The target is a DapH/DapD/GlmU-related protein from Actinomycetes, or possibly one domain of it: MFLVTIAKRILFNRLPETKRVRMWPSLGQVGSDVRLTGYPNFGSEPFLIEIGSHVTISANVAFVNHDGGARVFRDASPNLHVYNRISVGSHVFIGMGTIILPGVTIGDRCVIGAGSVVTRDIPDGSVAVGVPCRVIKSIDEYETGVRLKGIDWPIGQYDESWRRKLLSLYPSPAVSKQRHT

The starting design is a 63-residue minibinder: SRRRRMKLIALLEQLVKMMAAILDFIKVVGQSEDSDEEEKRKFRRVEKAFKEVERLDEEIKKE

Computed backbone of the complex, before any changes:
């Protein structure tokens, strides 16, 4: 068990982010340009998951297609199981550590904040965060803030010049102080 | 025991086969924008290798 887990992580890390999803051929419909930036948890029913195009899924995002809580009724209903689908639209970003519950649809053009627990549908064009996950602003409002605070940097040039640029933009308070006297 | 030692040797052989299957899959994935039959066939070899390593590991633990 442990050896196969390590092998799966090695395989995952060796693949380009947009090709990692091919390690789960049992997923339902999957669009183009789906990027897995870290290892996901597609659970035991990946065939109940649909993902659109231009989707980024961060590390430790869990897709929960079944409600195991049904097991508390096992004495009276020993074979009771609860399943549902999960659908993710196109142009979606899902932050690391997000948990998506059964039956949820995340619409198009959405940003889901890291560590969210998505218990209900997220409408198109939403930025949603939290536990439970709630819409906090429109994607258009979010875009305005991103363009105000963002920087342009060449994709793939994450070298020493990039490091120096970031440190200059976001200096440590201790580093930015002059010695007194 | 000799039986446990022989199972450990078999596990090592399967680990080598697993890594070879993984490397073959990685090569072919880099050559295509879309999944094709060759890629799927190579991934099935990877899945088979995962299952065989798990089976041997479980047999060794039962000893």
């Amino acid at each position: 068990m442990f050896l196969v887990t390590i092998a799966k992580r090695i395989l995952f890390n060796r693949l380009p982010e947009t090709k990692r999803v091919r390690m789960w051929p049992s997923l339902g419909q999957v669009g183009s340009d789906v990027r897995l930036t870290g290892y996901p948890n597609f659970g035991s029913e990946p065939f109940l998951i649909e993902i659109g195009s231009h989707v980024t899924i961060s590390a430790n995002v869990a897709f929960v297609n079944h409600d195991g809580g049904a097991r508390v009724f096992r004495d009276a209903s020993p074979n009771l199981h609860v399943y549902n689908r999960i659908s993710v639209g196109s142009h979606v970003f899902i932050g690391m550590g997000t948990i998506i519950l059964p039956g949820v649809t995340i619409g198009d053009r959405c940003v889901i904040g890291a560590g969210s627990v998505v218990t209900r549908d997220i409408p198109d064009g939403s930025v949603a965060v939290g536990v439970p996950c709630r819409v906090i602003k429109s994607i258009d409002e979010y875009e305005t803030g991103v363009r105000l605070k963002g920087i342009d940097w060449p994709i793939g040039q994450y070298d020493e010049s990039w490091r120096r640029k970031l440190l200059s933009l976001y200096p440590s308070p201790a580093v930015s102080k002059q010695r007194h006297t | 025991s000799r039986r446990r030692r022989m199972k450990l040797i078999a596990l090592l052989e399967q680990l080598v086969k697993m890594m070879a299957a993984i490397l073959d899959f990685i090569k072919v994935v880099g050559q295509s924008e879309d999944s094709d039959e060759e890629e799927k066939r190579k991934f099935r070899r990877v899945e088979k290798a995962f299952k065989e390593v798990e089976r041997l590991d479980e047999e060794i633990k039962k000893e």

The site lies near the target's N-terminus. Its helices display the hydrophobic Phe2, Leu3, Val4, Ala7, Ile10, Leu11 and Met23 among the basic Lys8, Arg14, Lys19 and Arg22, while Met1, Leu15, Pro16 and Pro25 sit in loops. The binder meets this surface with two helices and the loop between them. All structures and binding effects here are computed, and only experiments could confirm them. Each design is built from, and compared with, the best so far, called the incumbent.

The first design, Glu39Gln/Phe43Ser, changes the binder's second helix, where Glu39 forms a salt bridge with target Arg22 and Phe43 rests on target Met23 and Pro25. Computed binding goes down. Gln39 keeps a hydrogen bond to Arg22, and Ser43 bonds to that arginine's backbone and touches Pro25, but no longer reaches Met23. Binder Val29 and Glu33 also lose backbone hydrogen bonds. New salt bridges elsewhere apparently cannot make up for these losses.

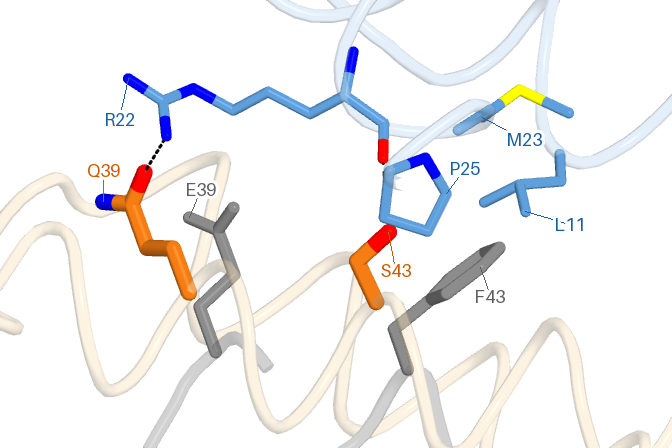
Glu39Gln/Phe43Ser beside target Leu11, Arg22, Met23 and Pro25, with old side chains gray, new ones orange and target residues blue. Here and below, any dashes link polar atoms that lie close in one sampled model; the text goes by what most predictions agree on, which may be fewer bonds.

Leu15Asp/Ser32Ile replaces a first-helix leucine that leans on target Leu3, and a loop serine with backbone hydrogen bonds to target Lys19 and Arg22. By the model, this design is far less likely to bind, and it has no dependable pose. A charge against leucine would be costly, and a branched residue could distort the loop, so either substitution may be responsible.

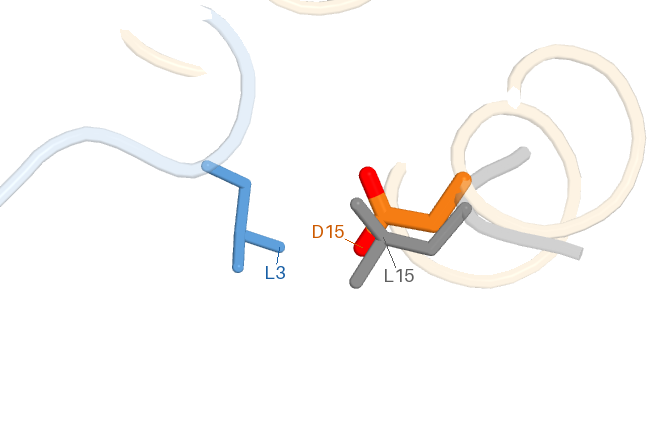
Leu15Asp in the binder, next to target Leu3.

In Gln31Thr/Glu54Ile, the binder's original glutamine only grazes target Lys19, while the glutamate lies against target Val4. Computed binding drops, and the model cannot place the binder with confidence. Both newcomers branch close to the backbone, which helices tend to disfavor, but no contacts are available to support that explanation.

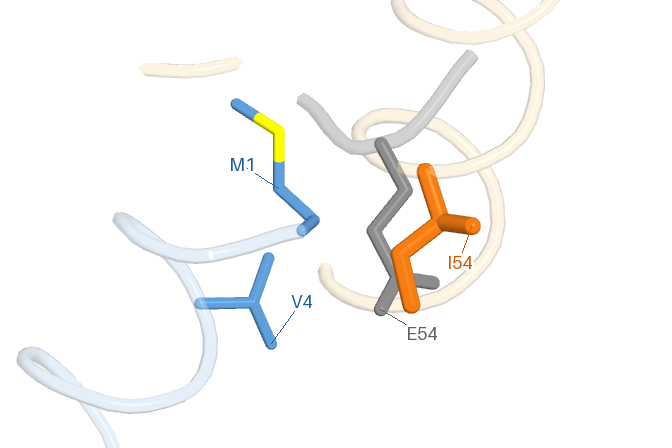
Glu54Ile with target Met1 and Val4.

Phe25Tyr/Glu39Leu adds a hydroxyl to the binder ring that covers target Leu11 and replaces the acid paired with target Arg22. Computed binding falls steeply, leaving the pose uncertain. Leucine can offer arginine neither a charge nor a side-chain hydrogen bond, a plausible cause, although the tyrosine's role cannot be separated here.

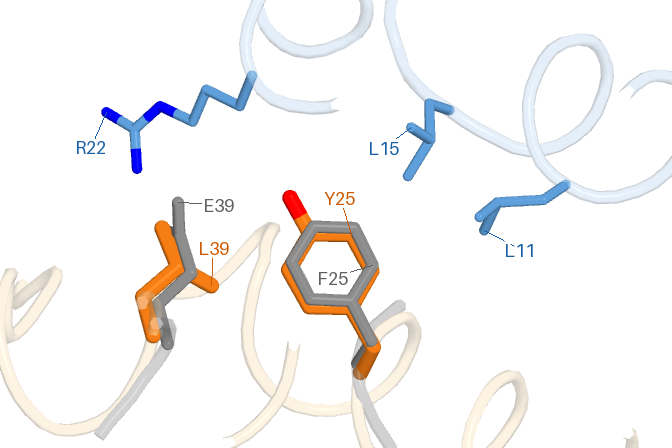
Phe25Tyr/Glu39Leu among target Leu11, Leu15 and Arg22.

Next is Val29Tyr/Asp34Glu. Binder Val29 nestles against target Leu15 and Lys19 and makes a backbone hydrogen bond to the lysine, while binder Asp34 brushes target Arg22. The model rates binding much less likely and settles on no reliable arrangement. A tyrosine ring may simply be too large for the space valine fills.

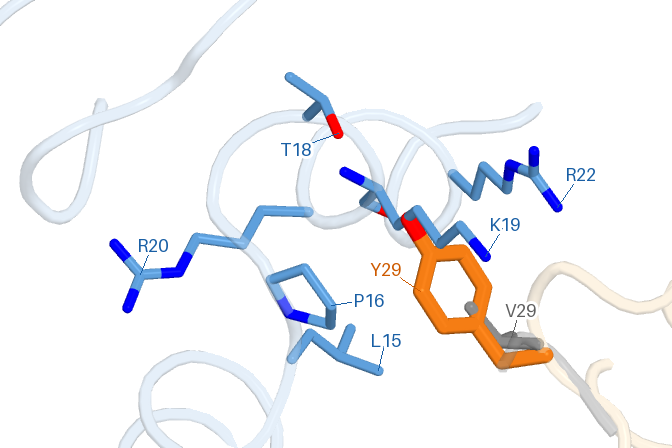
Val29Tyr laid onto the earlier design's pose, near target Leu15, Pro16, Lys19 and Arg22.

Lys48Ala/Asp57Glu alters two residues of the binder's second helix. Lys48 has no lasting contact with the target, and Asp57 hydrogen-bonds to the backbone of target Met1. Computed binding goes up, and this design becomes the incumbent. Glu57 bonds to the backbone of both Met1 and Leu3 and packs against them, and binder Leu11 now meets target Leu3 too. The extra methylene probably lets the acid reach the free backbone NH groups at the start of the target helix. Ala48 stays off the interface, though it could help by stabilizing its own helix.

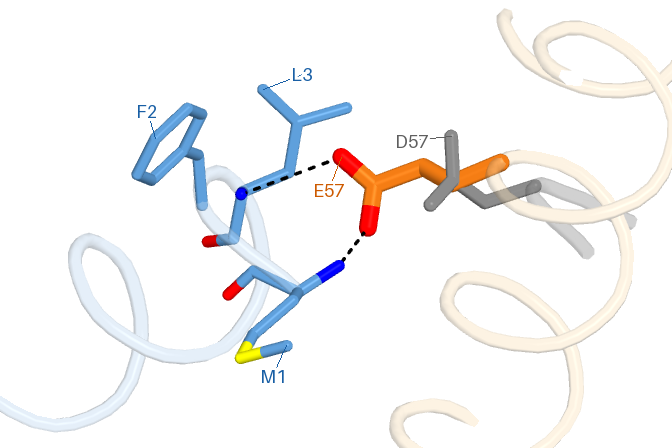
Asp57Glu beside target Met1, Phe2 and Leu3.

With Ala48 and Glu57 carried forward, Phe50Met/Glu54Tyr replaces two binder residues that touch target Val4, with Phe50 also lying along target Lys8. This design is less likely to bind, by the model. Met50 keeps the same partners, but Tyr54 trades Val4 for target Met1, and binder Val53 loses touch with target Leu3. Looser packing around this helix end may be the cost.

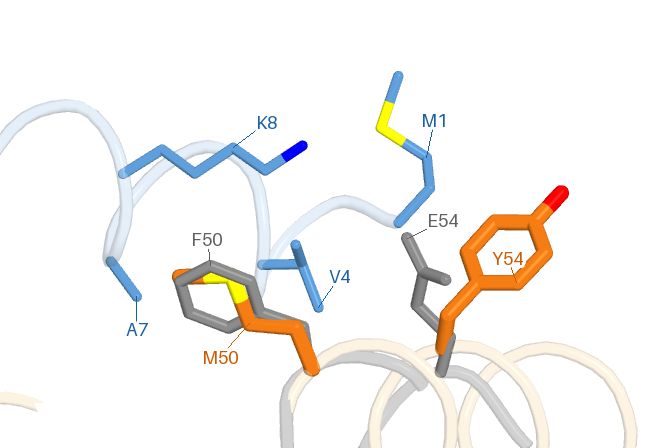
Phe50Met/Glu54Tyr with target Met1, Val4, Ala7 and Lys8.

Leu23Ile/Glu54Arg swaps a binder leucine that has no regular target partner and reverses the charge of the residue on target Val4. Computed binding is essentially unchanged, so the incumbent stays. Ile23 also makes no consistent contact. Arg54 packs against target Met1 and Val4 but brings a positive charge near target Lys8. Added packing may offset the repulsion, and an acid does not seem essential here.

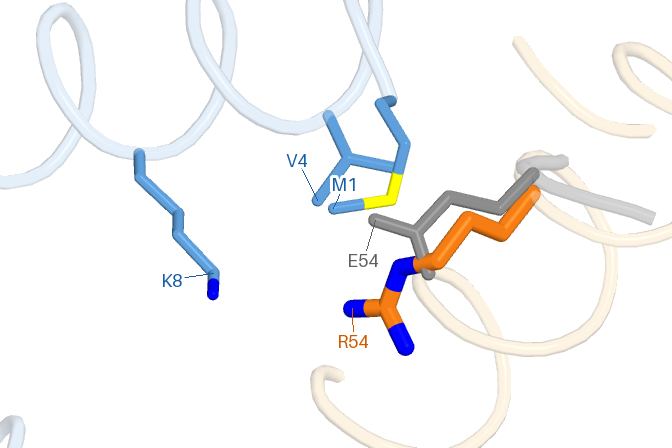
Glu54Arg near target Met1, Val4 and Lys8.

Glu13Ile/Val29Ala/Glu33Gly/Glu57Asp ranges across the binder. Glu13 is clear of the target, Val29 touches target Leu15, Lys19 and Arg22, Glu33 makes a backbone hydrogen bond to that arginine, and Glu57 holds target Met1 and Leu3. Computed binding goes down sharply, and no trustworthy pose emerges. Two shortened contact residues and a more flexible loop could each contribute.

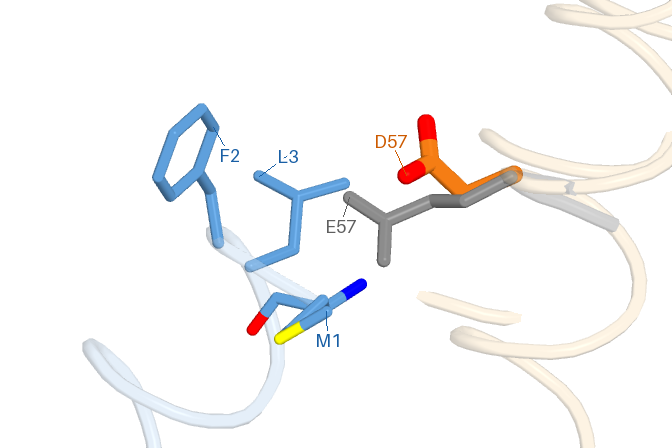
Glu57Asp laid onto the earlier design's pose, with target Met1, Phe2 and Leu3.

In Ile26Leu/Lys40Gln, the binder's isoleucine spans target Leu11, Arg14 and Leu15, whereas the lysine has no stable contact. The model finds binding less likely. Leu26 retains the two leucines but loses Arg14, and binder Ile22 slips off target Leu11. Gln40 remains unengaged, and binder Ser35 picks up target Arg22. Isoleucine's shape seems to fit this patch better than that of its isomer.

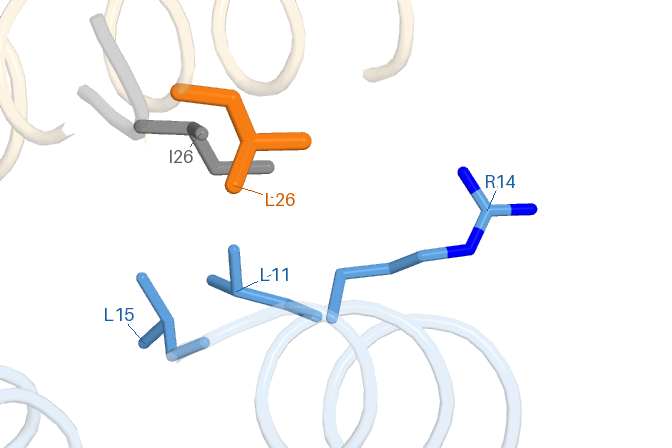
Ile26Leu against target Leu11, Arg14 and Leu15.

Ile22Met/Phe25Tyr changes two first-helix residues that share target Leu11, with the phenylalanine also touching target Arg22. Computed binding rises, and both substitutions pass into a new incumbent. Met22 stretches across target Ala7, Ile10 and Leu11, and Tyr25 covers target Leu11 and Leu15, although it and binder Val29 leave Arg22. A long, flexible side chain probably follows this hydrophobic face more closely. Tyrosine is evidently acceptable in this setting, which casts more suspicion on Glu39Leu in the earlier pairing.

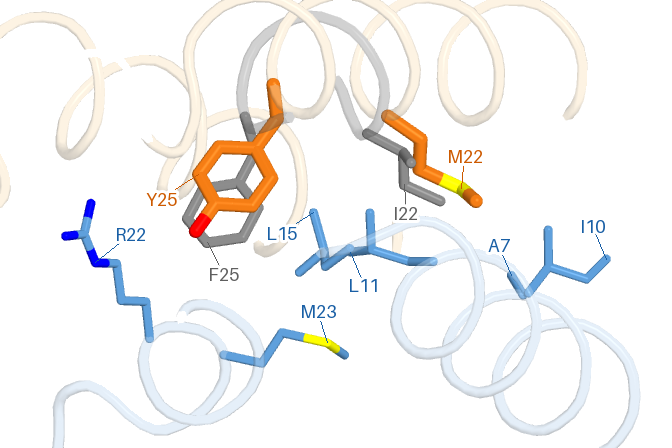
Ile22Met/Phe25Tyr with target Ala7, Ile10, Leu11, Leu15, Arg22 and Met23.

Tyr25Phe/Val29Ala removes the hydroxyl from the binder ring on target Leu11 and Leu15, and trims the valine on target Leu15 and Lys19. By the model, binding becomes less likely. Phe25 keeps both of the ring's partners, while Ala29 only skims target Leu15, Lys19 and Arg22. Lost packing at position 29 is the likelier cause, though the hydroxyl is not tested alone.

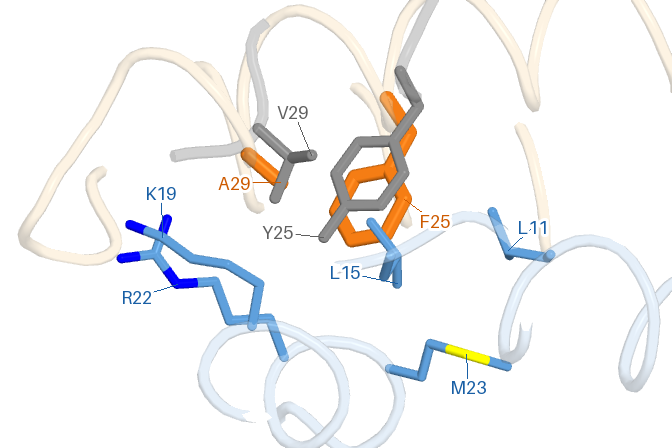
Tyr25Phe/Val29Ala near target Leu11, Leu15, Lys19, Arg22 and Met23.

Leu23Asp/Gly30Lys/Asp34Glu/Glu54Asp mostly concerns the rim of the interface. Binder Leu23 and Asp34 lightly touch target Arg14 and Arg22 respectively, Gly30 has no persistent contact, and Glu54 sits on target Val4. Computed binding goes up, making this the incumbent. Asp23 forms a salt bridge with Arg14, and Lys30 packs on target Pro16 and makes a backbone hydrogen bond to target Lys19. Asp54 keeps Val4 while bonding to the backbone of target Met1. Glu34 remains marginal, but binder Ser32 gains a hydrogen bond to Arg22. Better polar pairing around the hydrophobic center is a likely explanation, with no single substitution proven responsible.

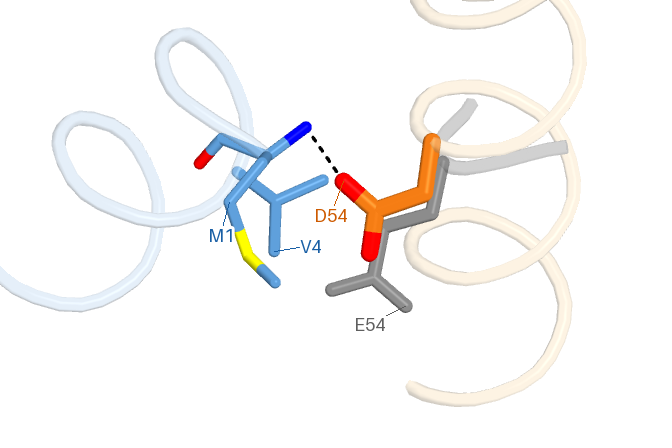
Glu54Asp beside target Met1 and Val4.

Tyr25Val/Glu57Asp shortens two binder side chains: the ring on target Leu11, and the acid that now bonds to the backbone of target Met1, Phe2 and Leu3. The model judges this design far less likely to bind. Val25 hardly reaches target Leu15, and Asp57 touches Met1 without those hydrogen bonds. Binder Met22 loses target Ile10 and the Asp23 salt bridge breaks, while new bridges form at target Lys19 and Arg22. The binder appears to shift when both anchors are cut back.

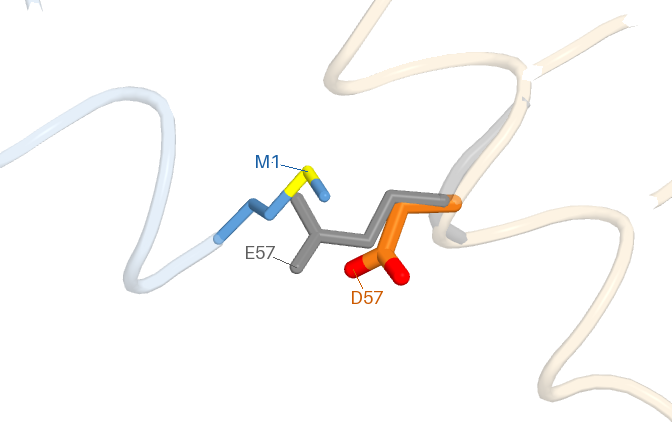
Glu57Asp with target Met1, showing the old binder laid onto the new pose.

Ser32Asp/Glu34Leu/Val53Pro/Glu57Asp alters the binder's loop and second helix. Ser32 hydrogen-bonds to target Lys19 and Arg22, Glu34 grazes that arginine, Val53 packs against target Leu3 and Val4, and Glu57 caps the target helix. Computed binding drops heavily, with no credible pose. Proline probably disrupts the binder helix just before the shortened acid, though the loop substitutions may also matter.

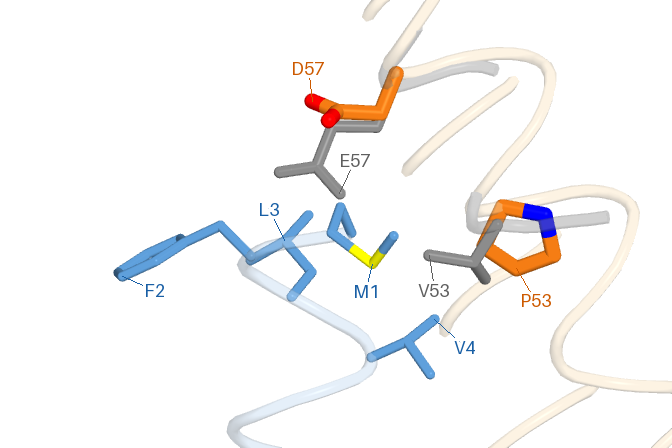
Val53Pro/Glu57Asp laid onto the earlier design's pose, with target Met1, Phe2, Leu3 and Val4.

The best design overall carries Ile22Met/Leu23Asp/Phe25Tyr/Gly30Lys/Asp34Glu/Lys48Ala/Glu54Asp/Asp57Glu. Its computed binding is far above that of the start, and its interface is predicted with confidence: SRRRRMKLIALLEQLVKMMAAMDDYIKVVKQSEESDEEEKRKFRRVEAAFKEVDRLEEEIKKE

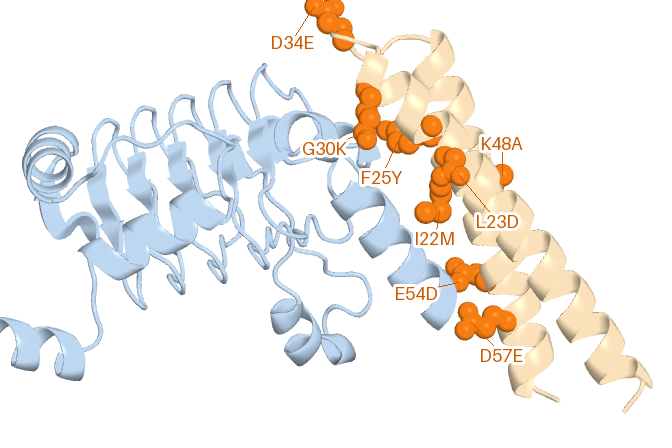
The final complex, with the target pale blue, the binder pale orange and side chains that differ from the start as orange spheres.

For this target, the predictions favor a continuous hydrophobic face. On the binder's first helix, Leu11 and Leu15 cover target Leu3, and Met18 and Met22 cover target Ala7, with Met22 extending to target Ile10 and Leu11. An aromatic ring at 25, isoleucine at 26 and valine at 29 fit around target Leu11 and Leu15. On the second helix, Phe43 meets target Met23 and Pro25, while Phe50 and Val53 pack on target Val4.

Around that face, the predictions favor well-placed polar groups: glutamate at binder position 57 to reach the target's N-terminal backbone, acids at 23 and 39 for target Arg14 and Arg22, and Lys30 and the Ser32 loop beside target Lys19. Binder position 54 accepts either charge, provided it seems to stay on target Val4. Since the substitutions come in groups, the cautions are inferences: avoid shortening Glu57, shrinking the rings at 25 and 43, resizing Val29, neutralizing Glu39, placing a charge against target Leu3, or putting proline in the second helix.